# Nanobody changes against a bacterial DUF6265 domain-containing protein

The target is a bacterial DUF6265 domain-containing protein.

Target sequence: MKILIYFLLSATCLLNAQNTISYKEGMKSPDATLNNIEWLTGHWKGEAFGGIAEEIWSPPLGGVMMFSFRLVADDAISFYEFGHIRETEDTLILQLKHFNGDLSGWEEKDETIDFKLVKLEENRLYFNDFTIERISDKEINMYVEIGEEDGSSNEVKFNYHRQ

Starting nanobody, numbered sequentially along the chain: QVQLVESGGGLVQAGGSLRLSCAASGRTSGIKVSGWFRQAPGKEREFVAVVNRDGSFTDYAHSVKGRFTISRDNAKNTVYLQMNSLKPEDTAVYYCAVLYIGSDGSLKRYWGQGTQVTVSS

Modelled complex:
Amino acid sequence: MKILIYFLLSATCLLNAQNTISYKEGMKSPDATLNNIEWLTGHWKGEAFGGIAEEIWSPPLGGVMMFSFRLVADDAISFYEFGHIRETEDTLILQLKHFNGDLSGWEEKDETIDFKLVKLEENRLYFNDFTIERISDKEINMYVEIGEEDGSSNEVKFNYHRQ
Amino acid sequence: QVQLVESGGGLVQAGGSLRLSCAASGRTSGIKVSGWFRQAPGKEREFVAVVNRDGSFTDYAHSVKGRFTISRDNAKNTVYLQMNSLKPEDTAVYYCAVLYIGSDGSLKRYWGQGTQVTVSS
Repeated sequence: MKILIYFLLSATCLLNAQNTISYKEGMKSPDATLNNIEWLTGHWKGEAFGGIAEEIWSPPLGGVMMFSFRLVADDAISFYEFGHIRETEDTLILQLKHFNGDLSGWEEKDETIDFKLVKLEENRLYFNDFTIERISDKEINMYVEIGEEDGSSNEVKFNYHRQ
Repeated sequence: QVQLVESGGGLVQAGGSLRLSCAASGRTSGIKVSGWFRQAPGKEREFVAVVNRDGSFTDYAHSVKGRFTISRDNAKNTVYLQMNSLKPEDTAVYYCAVLYIGSDGSLKRYWGQGTQVTVSS
């Protein structure tokens, strides 16, 4: 089963969608700094969608933590994400773009995908529909919500181990 | 925010061909992955084929490899399924589906209403 298939179908094989929180109109992002999430720094790998998911996060510098992501299926790149968590207006925002394996982009030149911060806890970072959870110094989870047309939602889990 | 309309289904003799189309409208720039699924009477919906936005990655269910080809025309916001060497077991309602990524990071699946393909012996 190929990764893109699983990503499109996977709702029935996932954990309950109780780990993500949507950013609603009228909410305000909580105060936060990169010091609250420095534990995310590192090289993380795990299985996802029948393939290998891998992320590398830089330490804080210049008001950002940069990251790269790749999903590998059948020994080939499925897609990349490149982006950062950035300090802005006393809070954090996650911004990224998607790319094919040849670095051709999915978004237009000046377009980014922008995740507002919903909530911050000691071991959980909630961006819109995307949660990063610290399990230990060597293990994290990431949760991604996938919405359905009927208003229900499902959740994909990435279980990562530090490399 | 995205609407999908399938067309091209119908009745065909075994060994014949059909081409399905899935036209997308609305906020189509957010559509990142497209696919075809099918559901035969009394069976679970099953994967048929998938393509990424620029066509650089495709994949197929084992049962249709070599007979079906997924493709896309981004100028028309349309995804195609060319079905050749059709068999009675290909009889099903065929659904188009897409994964949409919103500018706020939200992910959402959209489905078409389906188109019937019937392959007679």

All structures and binding effects here are computed, and only experiments could confirm them.

## The CDR1 and CDR3 contacts

Q: The first mutant combines V33F in CDR1 with K108Y in CDR3. Binder Val33 rests against target Leu4, and binder Lys108 against target Gly147. How does it compare with the start?

A: It is a better predicted binder, and both changes are kept. The pose shifts: Phe33 meets target Phe79, Tyr108 stays on target Gly147, and binder Arg27 gains a salt bridge to target Glu111. Aromatic packing may help, but neither change is tested alone.

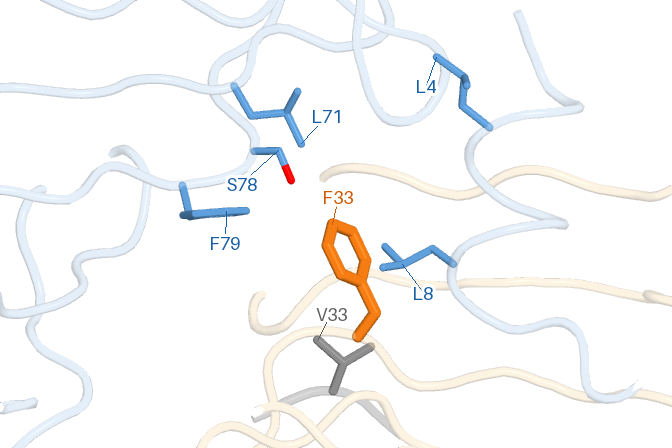
V33F near target Leu4 and Phe79, with the old side chain gray, the new one orange and target residues blue. Here and below, any dashes link polar atoms that lie close in one sampled model; the discussion ignores those that don't recur across predictions.

Q: Binder Leu107 in CDR3 lies against target Val144 and Ile146 and shares a backbone hydrogen bond with Gly147. What does L107P do?

A: Predicted affinity falls sharply, so leucine stays. In a shifted pose, Pro107 keeps the backbone bond but trades target Val144 for Ile3. Proline's constrained backbone may fit poorly alongside this target strand.

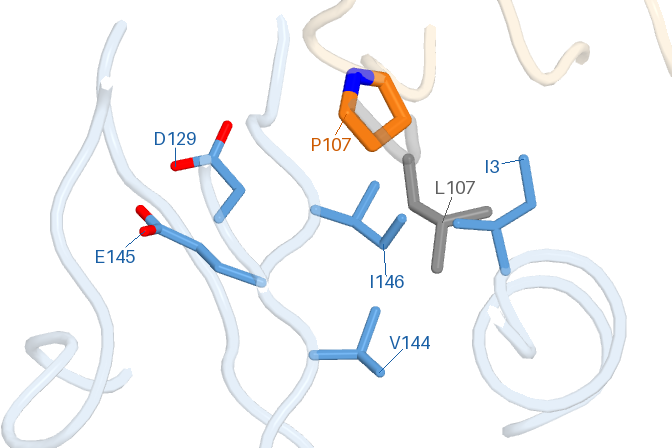
L107P with target Ile3, Val144 and Ile146.

Q: Binder Leu99 touches target Ile146. Binder Arg109 hydrogen-bonds to the target backbone at Phe7, Leu8, Leu9 and Gly147 and forms a salt bridge with Glu148. How do L99N and R109Y fare together?

A: The mutant scores below the best design so far and is dropped. Both new residues touch target Tyr6 and Phe7 and bond to the backbone there, but the Glu148 salt bridge disappears. Losing that charge pair, or placing polar asparagine among hydrophobic groups, could be responsible.

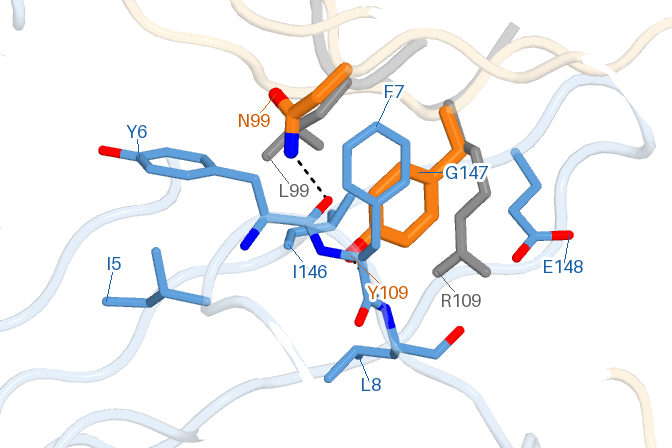
L99N and R109Y with target Tyr6, Phe7, Ile146 and Glu148.

## CDR2 and the target strands facing CDR3

Q: Binder Phe57 in CDR2 contacts target Ala73 and Asp74. What follows from F57V?

A: Predicted affinity rises, and this becomes the best design so far. Val57 keeps only the Ala73 contact, while binder Ser29 gains a hydrogen bond to target Glu111. A compact side chain may sit more comfortably than a ring beside the acidic Asp74.

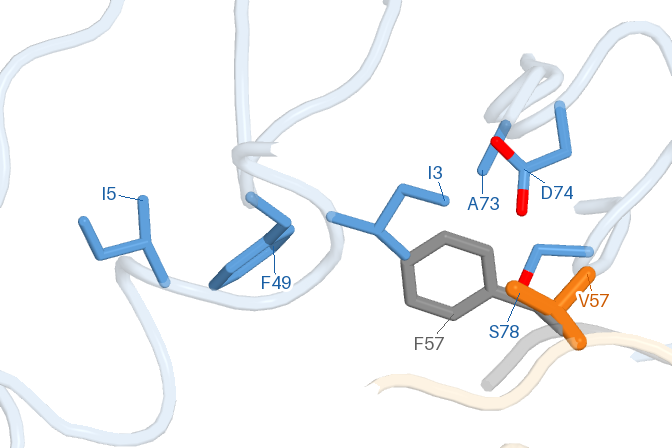
F57V with target Ala73 and Asp74.

Q: Binder Ile101 touches target His98 and Ile113, and binder Leu107 covers target Val144 and Ile146. What happens with I101W and L107K?

A: The mutant is predicted to bind much more weakly and is set aside. Trp101 hydrogen-bonds to His98 but leaves Ile113, while Lys107 retains leucine's contacts. A charge on a hydrophobic patch may be costly, though tryptophan's bulk could also matter.

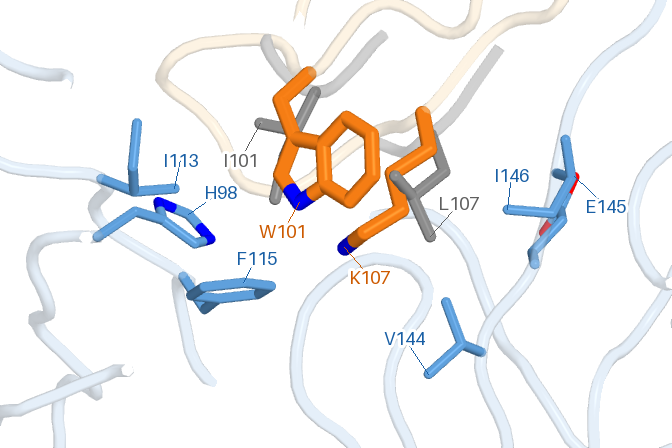
I101W and L107K with target His98, Ile113, Val144 and Ile146.

Q: Binder Ser56 in CDR2 only grazes target Ile77. How does S56P fare?

A: It is a poorer predicted binder, so serine stays. Pro56 makes no lasting target contact, and the backbone hydrogen bond from binder Trp111 to target Glu149 is lost, although new bonds form elsewhere. Proline may reshape the loop and alter how the nanobody sits.

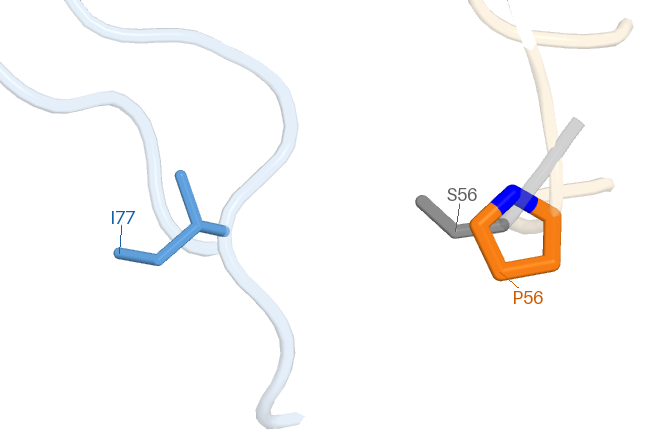
S56P with target Ile77.

Q: Binder Gly35 has no consistent target contact, and binder Arg53 leans on target Trp106. What is the effect of G35Q with R53Y?

A: The pair is predicted to diminish binding greatly and is discarded. Gln35 brushes target Leu9, while Tyr53 stays on Trp106 and bonds to the backbone of target Gly105. Binder Arg27 and Ser29 lose their links to target Glu111, so either new side chain may be displacing CDR1.

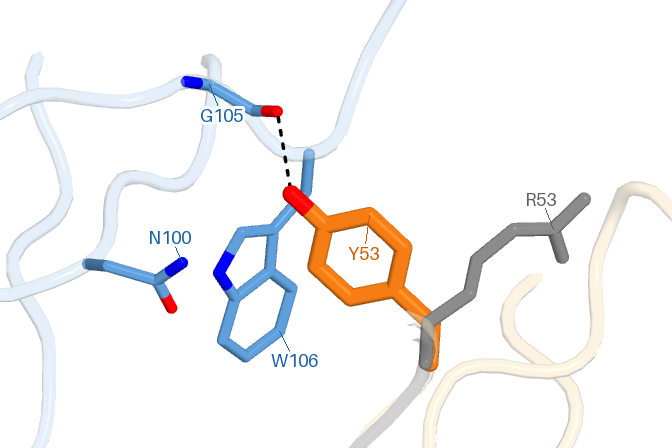
R53Y with target Gly105 and Trp106, the old binder overlaid on the new pose.

Q: L107W enlarges the binder side chain lying on target Val144 and Ile146. Where does this mutant rank?

A: It scores about level with the best design so far, which keeps Leu107. Trp107 holds the same contacts, including the backbone bond to target Gly147. The site seems to accommodate a large ring without rewarding it.

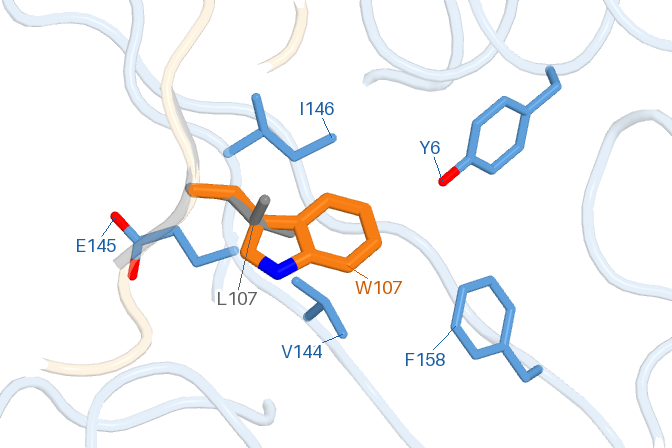
L107W with target Val144 and Ile146.

Q: R53P alters the binder residue on target Trp106, and L107R the one on target Val144 and Ile146. What is predicted for the pair?

A: Predicted affinity falls steeply, and neither change is kept. Both new residues retain those partners, but the binder's links to target Glu111 vanish. As with lysine, positive charge at 107 may be unwelcome, or proline may distort CDR2.

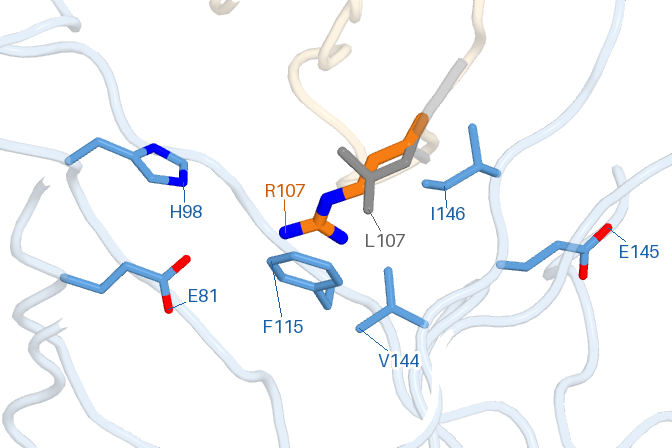
L107R with target Val144, Glu145 and Ile146.

Q: Binder Asp104 bonds through its backbone to target Asn128, and binder Leu107 sits on target Val144 and Ile146. What do D104Y and L107S do?

A: Predicted affinity is essentially unchanged, and the best design so far stands. Tyr104 keeps the Asn128 bond. Ser107 loses Val144 but retains Ile146 and the bond to target Gly147, suggesting that backbone contacts do much of the work here.

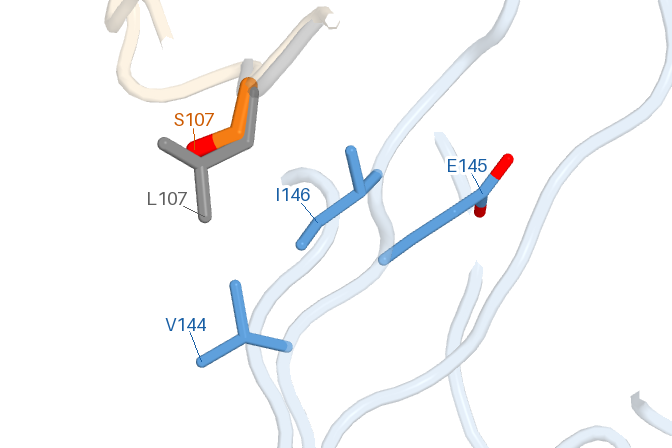
L107S with target Val144 and Ile146.

Q: The same binder positions, facing target Asn128 and the Val144–Ile146 patch, now receive D104Q and L107Y. How does this mutant compare?

A: It is predicted to bind about equally well and is not adopted. Gln104 and Tyr107 preserve the earlier contacts. Position 104 probably tolerates different side chains because its bond comes from the backbone.

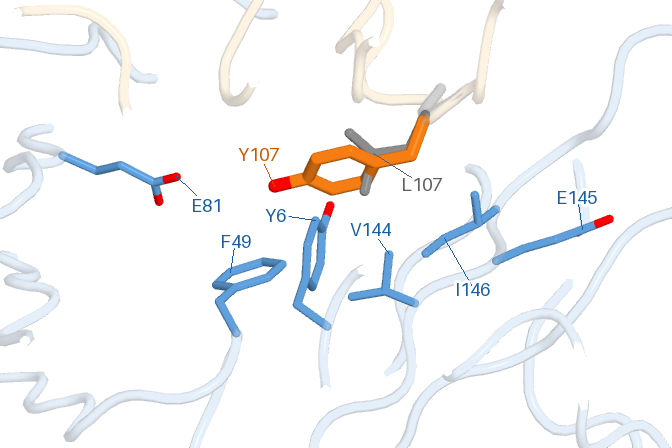
L107Y with target Tyr6, Val144 and Ile146.

Q: Binder Arg53 rests on target Trp106, whereas binder Val98 has no regular target partner. What comes of R53H with V98I?

A: This is a far poorer predicted binder, and both changes are dropped. His53 still touches Trp106, Ile98 gains no partner, and the links to target Glu111 are lost again. A ring at 53 may be awkward, but each one tried comes with a second change, so the cause is uncertain.

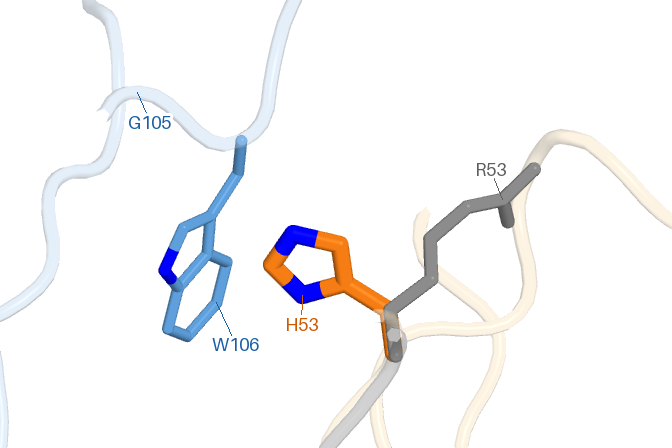
R53H with target Gly105 and Trp106, the old binder superimposed on the new pose.

## The CDR3 turn and the patch around target Trp106

Q: Binder Gly105 lightly contacts target Ile113, Asp114, Phe115 and Asn128, and binder Tyr110 lies against target Glu149. How do G105Q and Y110E fare?

A: The mutant is predicted to bind more weakly and is left behind. Gln105 bonds to the target backbone at Thr112 and Asp114, but binder Ile101 loses target His98. Glu110 puts a negative charge near Glu149. Either repulsion or crowding at the turn could outweigh the new bonds.

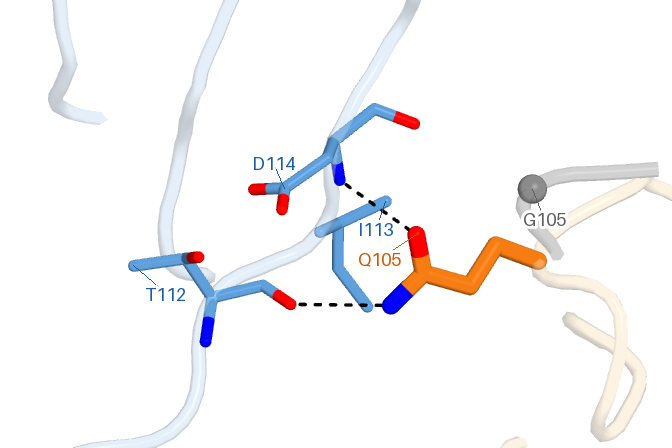
G105Q with target Thr112, Ile113 and Asp114, the old binder overlaid on the new pose.

Q: Binder Lys32 touches target Phe79 and Trp106, with a salt bridge to Glu81 and a hydrogen bond to His98. Binder Arg53 also touches Trp106. What happens with K32I and R53G?

A: Together they are predicted to boost binding, and both are carried forward. Ile32 keeps the aromatic partners without lysine's polar bonds, while Gly53 leaves Trp106 and just brushes target Asn100. Isoleucine may suit this aromatic patch, and glycine may relieve crowding, but their contributions cannot be separated.

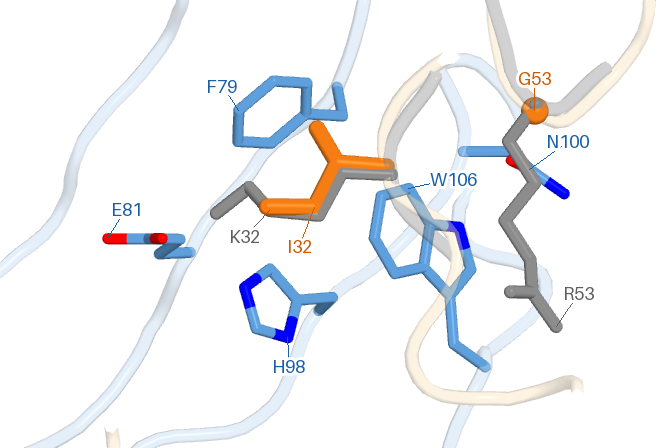
K32I and R53G with target Phe79, Glu81, His98, Asn100 and Trp106.

Q: Binder Gly102 makes only glancing contact with target Ile113. What does G102H do?

A: Predicted affinity holds roughly steady, and glycine remains. His102 is just as marginal a partner for Ile113, so its side chain probably points away from the target.

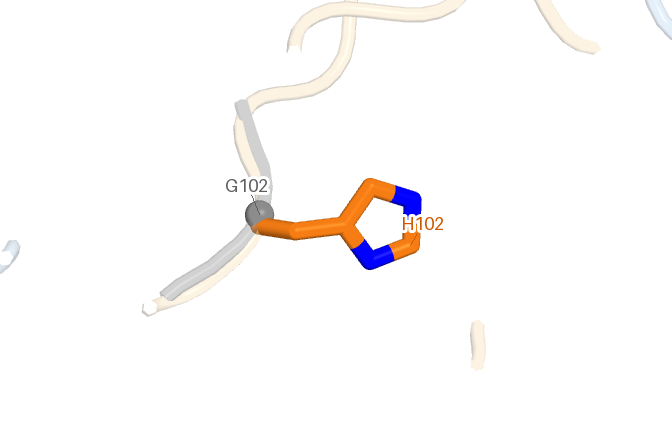
G102H, with no target residue near enough to be drawn.

Q: Binder Gly105 skims target Ile113 to Phe115 and Asn128, while binder Leu107 contacts target Val144, Ile146 and Gly147. What results from G105N with L107A?

A: The mutant scores far below the best design so far and is rejected. It cannot be placed reliably on the target, so contacts offer no explanation. The turn may need glycine's flexibility, particularly as small serine is tolerated at 107, but alanine could contribute too.

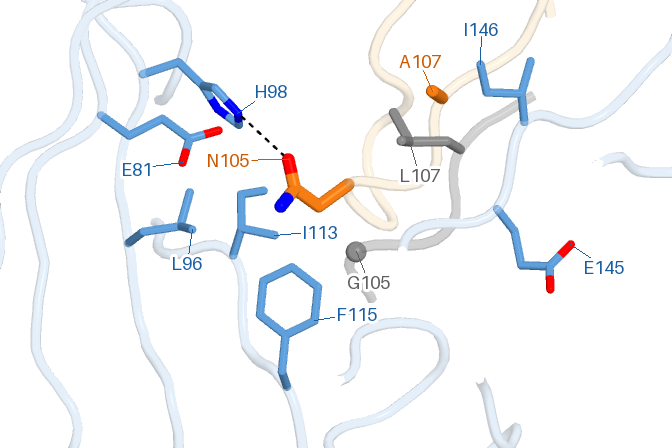
G105N and L107A with target Ile113, Phe115 and Ile146.

## The whole interface

The best design overall carries K32I, V33F, R53G, F57V and K108Y. It is a far better predicted binder than the start, with a confidently modelled interface.

Final sequence: QVQLVESGGGLVQAGGSLRLSCAASGRTSGIIFSGWFRQAPGKEREFVAVVNGDGSVTDYAHSVKGRFTISRDNAKNTVYLQMNSLKPEDTAVYYCAVLYIGSDGSLYRYWGQGTQVTVSS

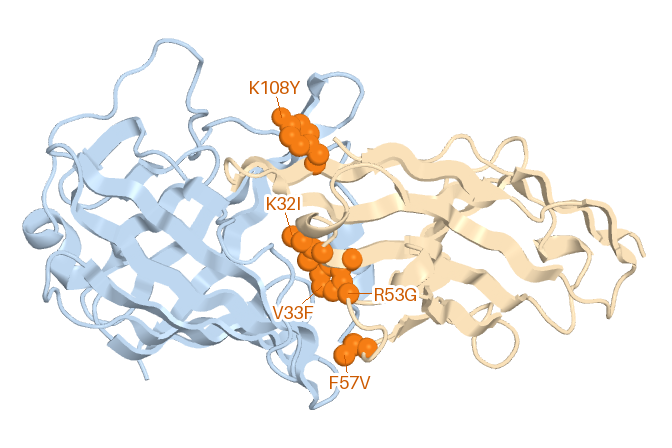
The final complex, with the target pale blue, the binder pale orange and side chains that differ from the start as orange spheres.

The predictions favor a CDR3 anchored through its backbone: binder Ser103 pairs with target Asp114, and binder Leu107 and Arg109 with target Gly147. Arg109 also supplies a positive charge for target Glu148. Hydrophobic binder side chains fill out the interface, with Leu99 on target Phe7 and Ile146, Ile101 on target His98 and Ile113, Ile32 on target Phe79 and Trp106, and Phe33 among target Tyr6, Phe7, Phe49 and Phe79.

In the binder, compact valine is favored over phenylalanine at 57, and glycine at 53 does well alongside Ile32. Positions 102 and 104 accept the replacements tried, and 107 accepts leucine, tryptophan, tyrosine or serine.

The predictions argue against proline at binder positions 56 and 107. Less certainly, because these changes come in pairs, they disfavor positive charge at 107, rings at 53, replacing Gly105 or Arg109, and an acidic residue at 110 beside target Glu149.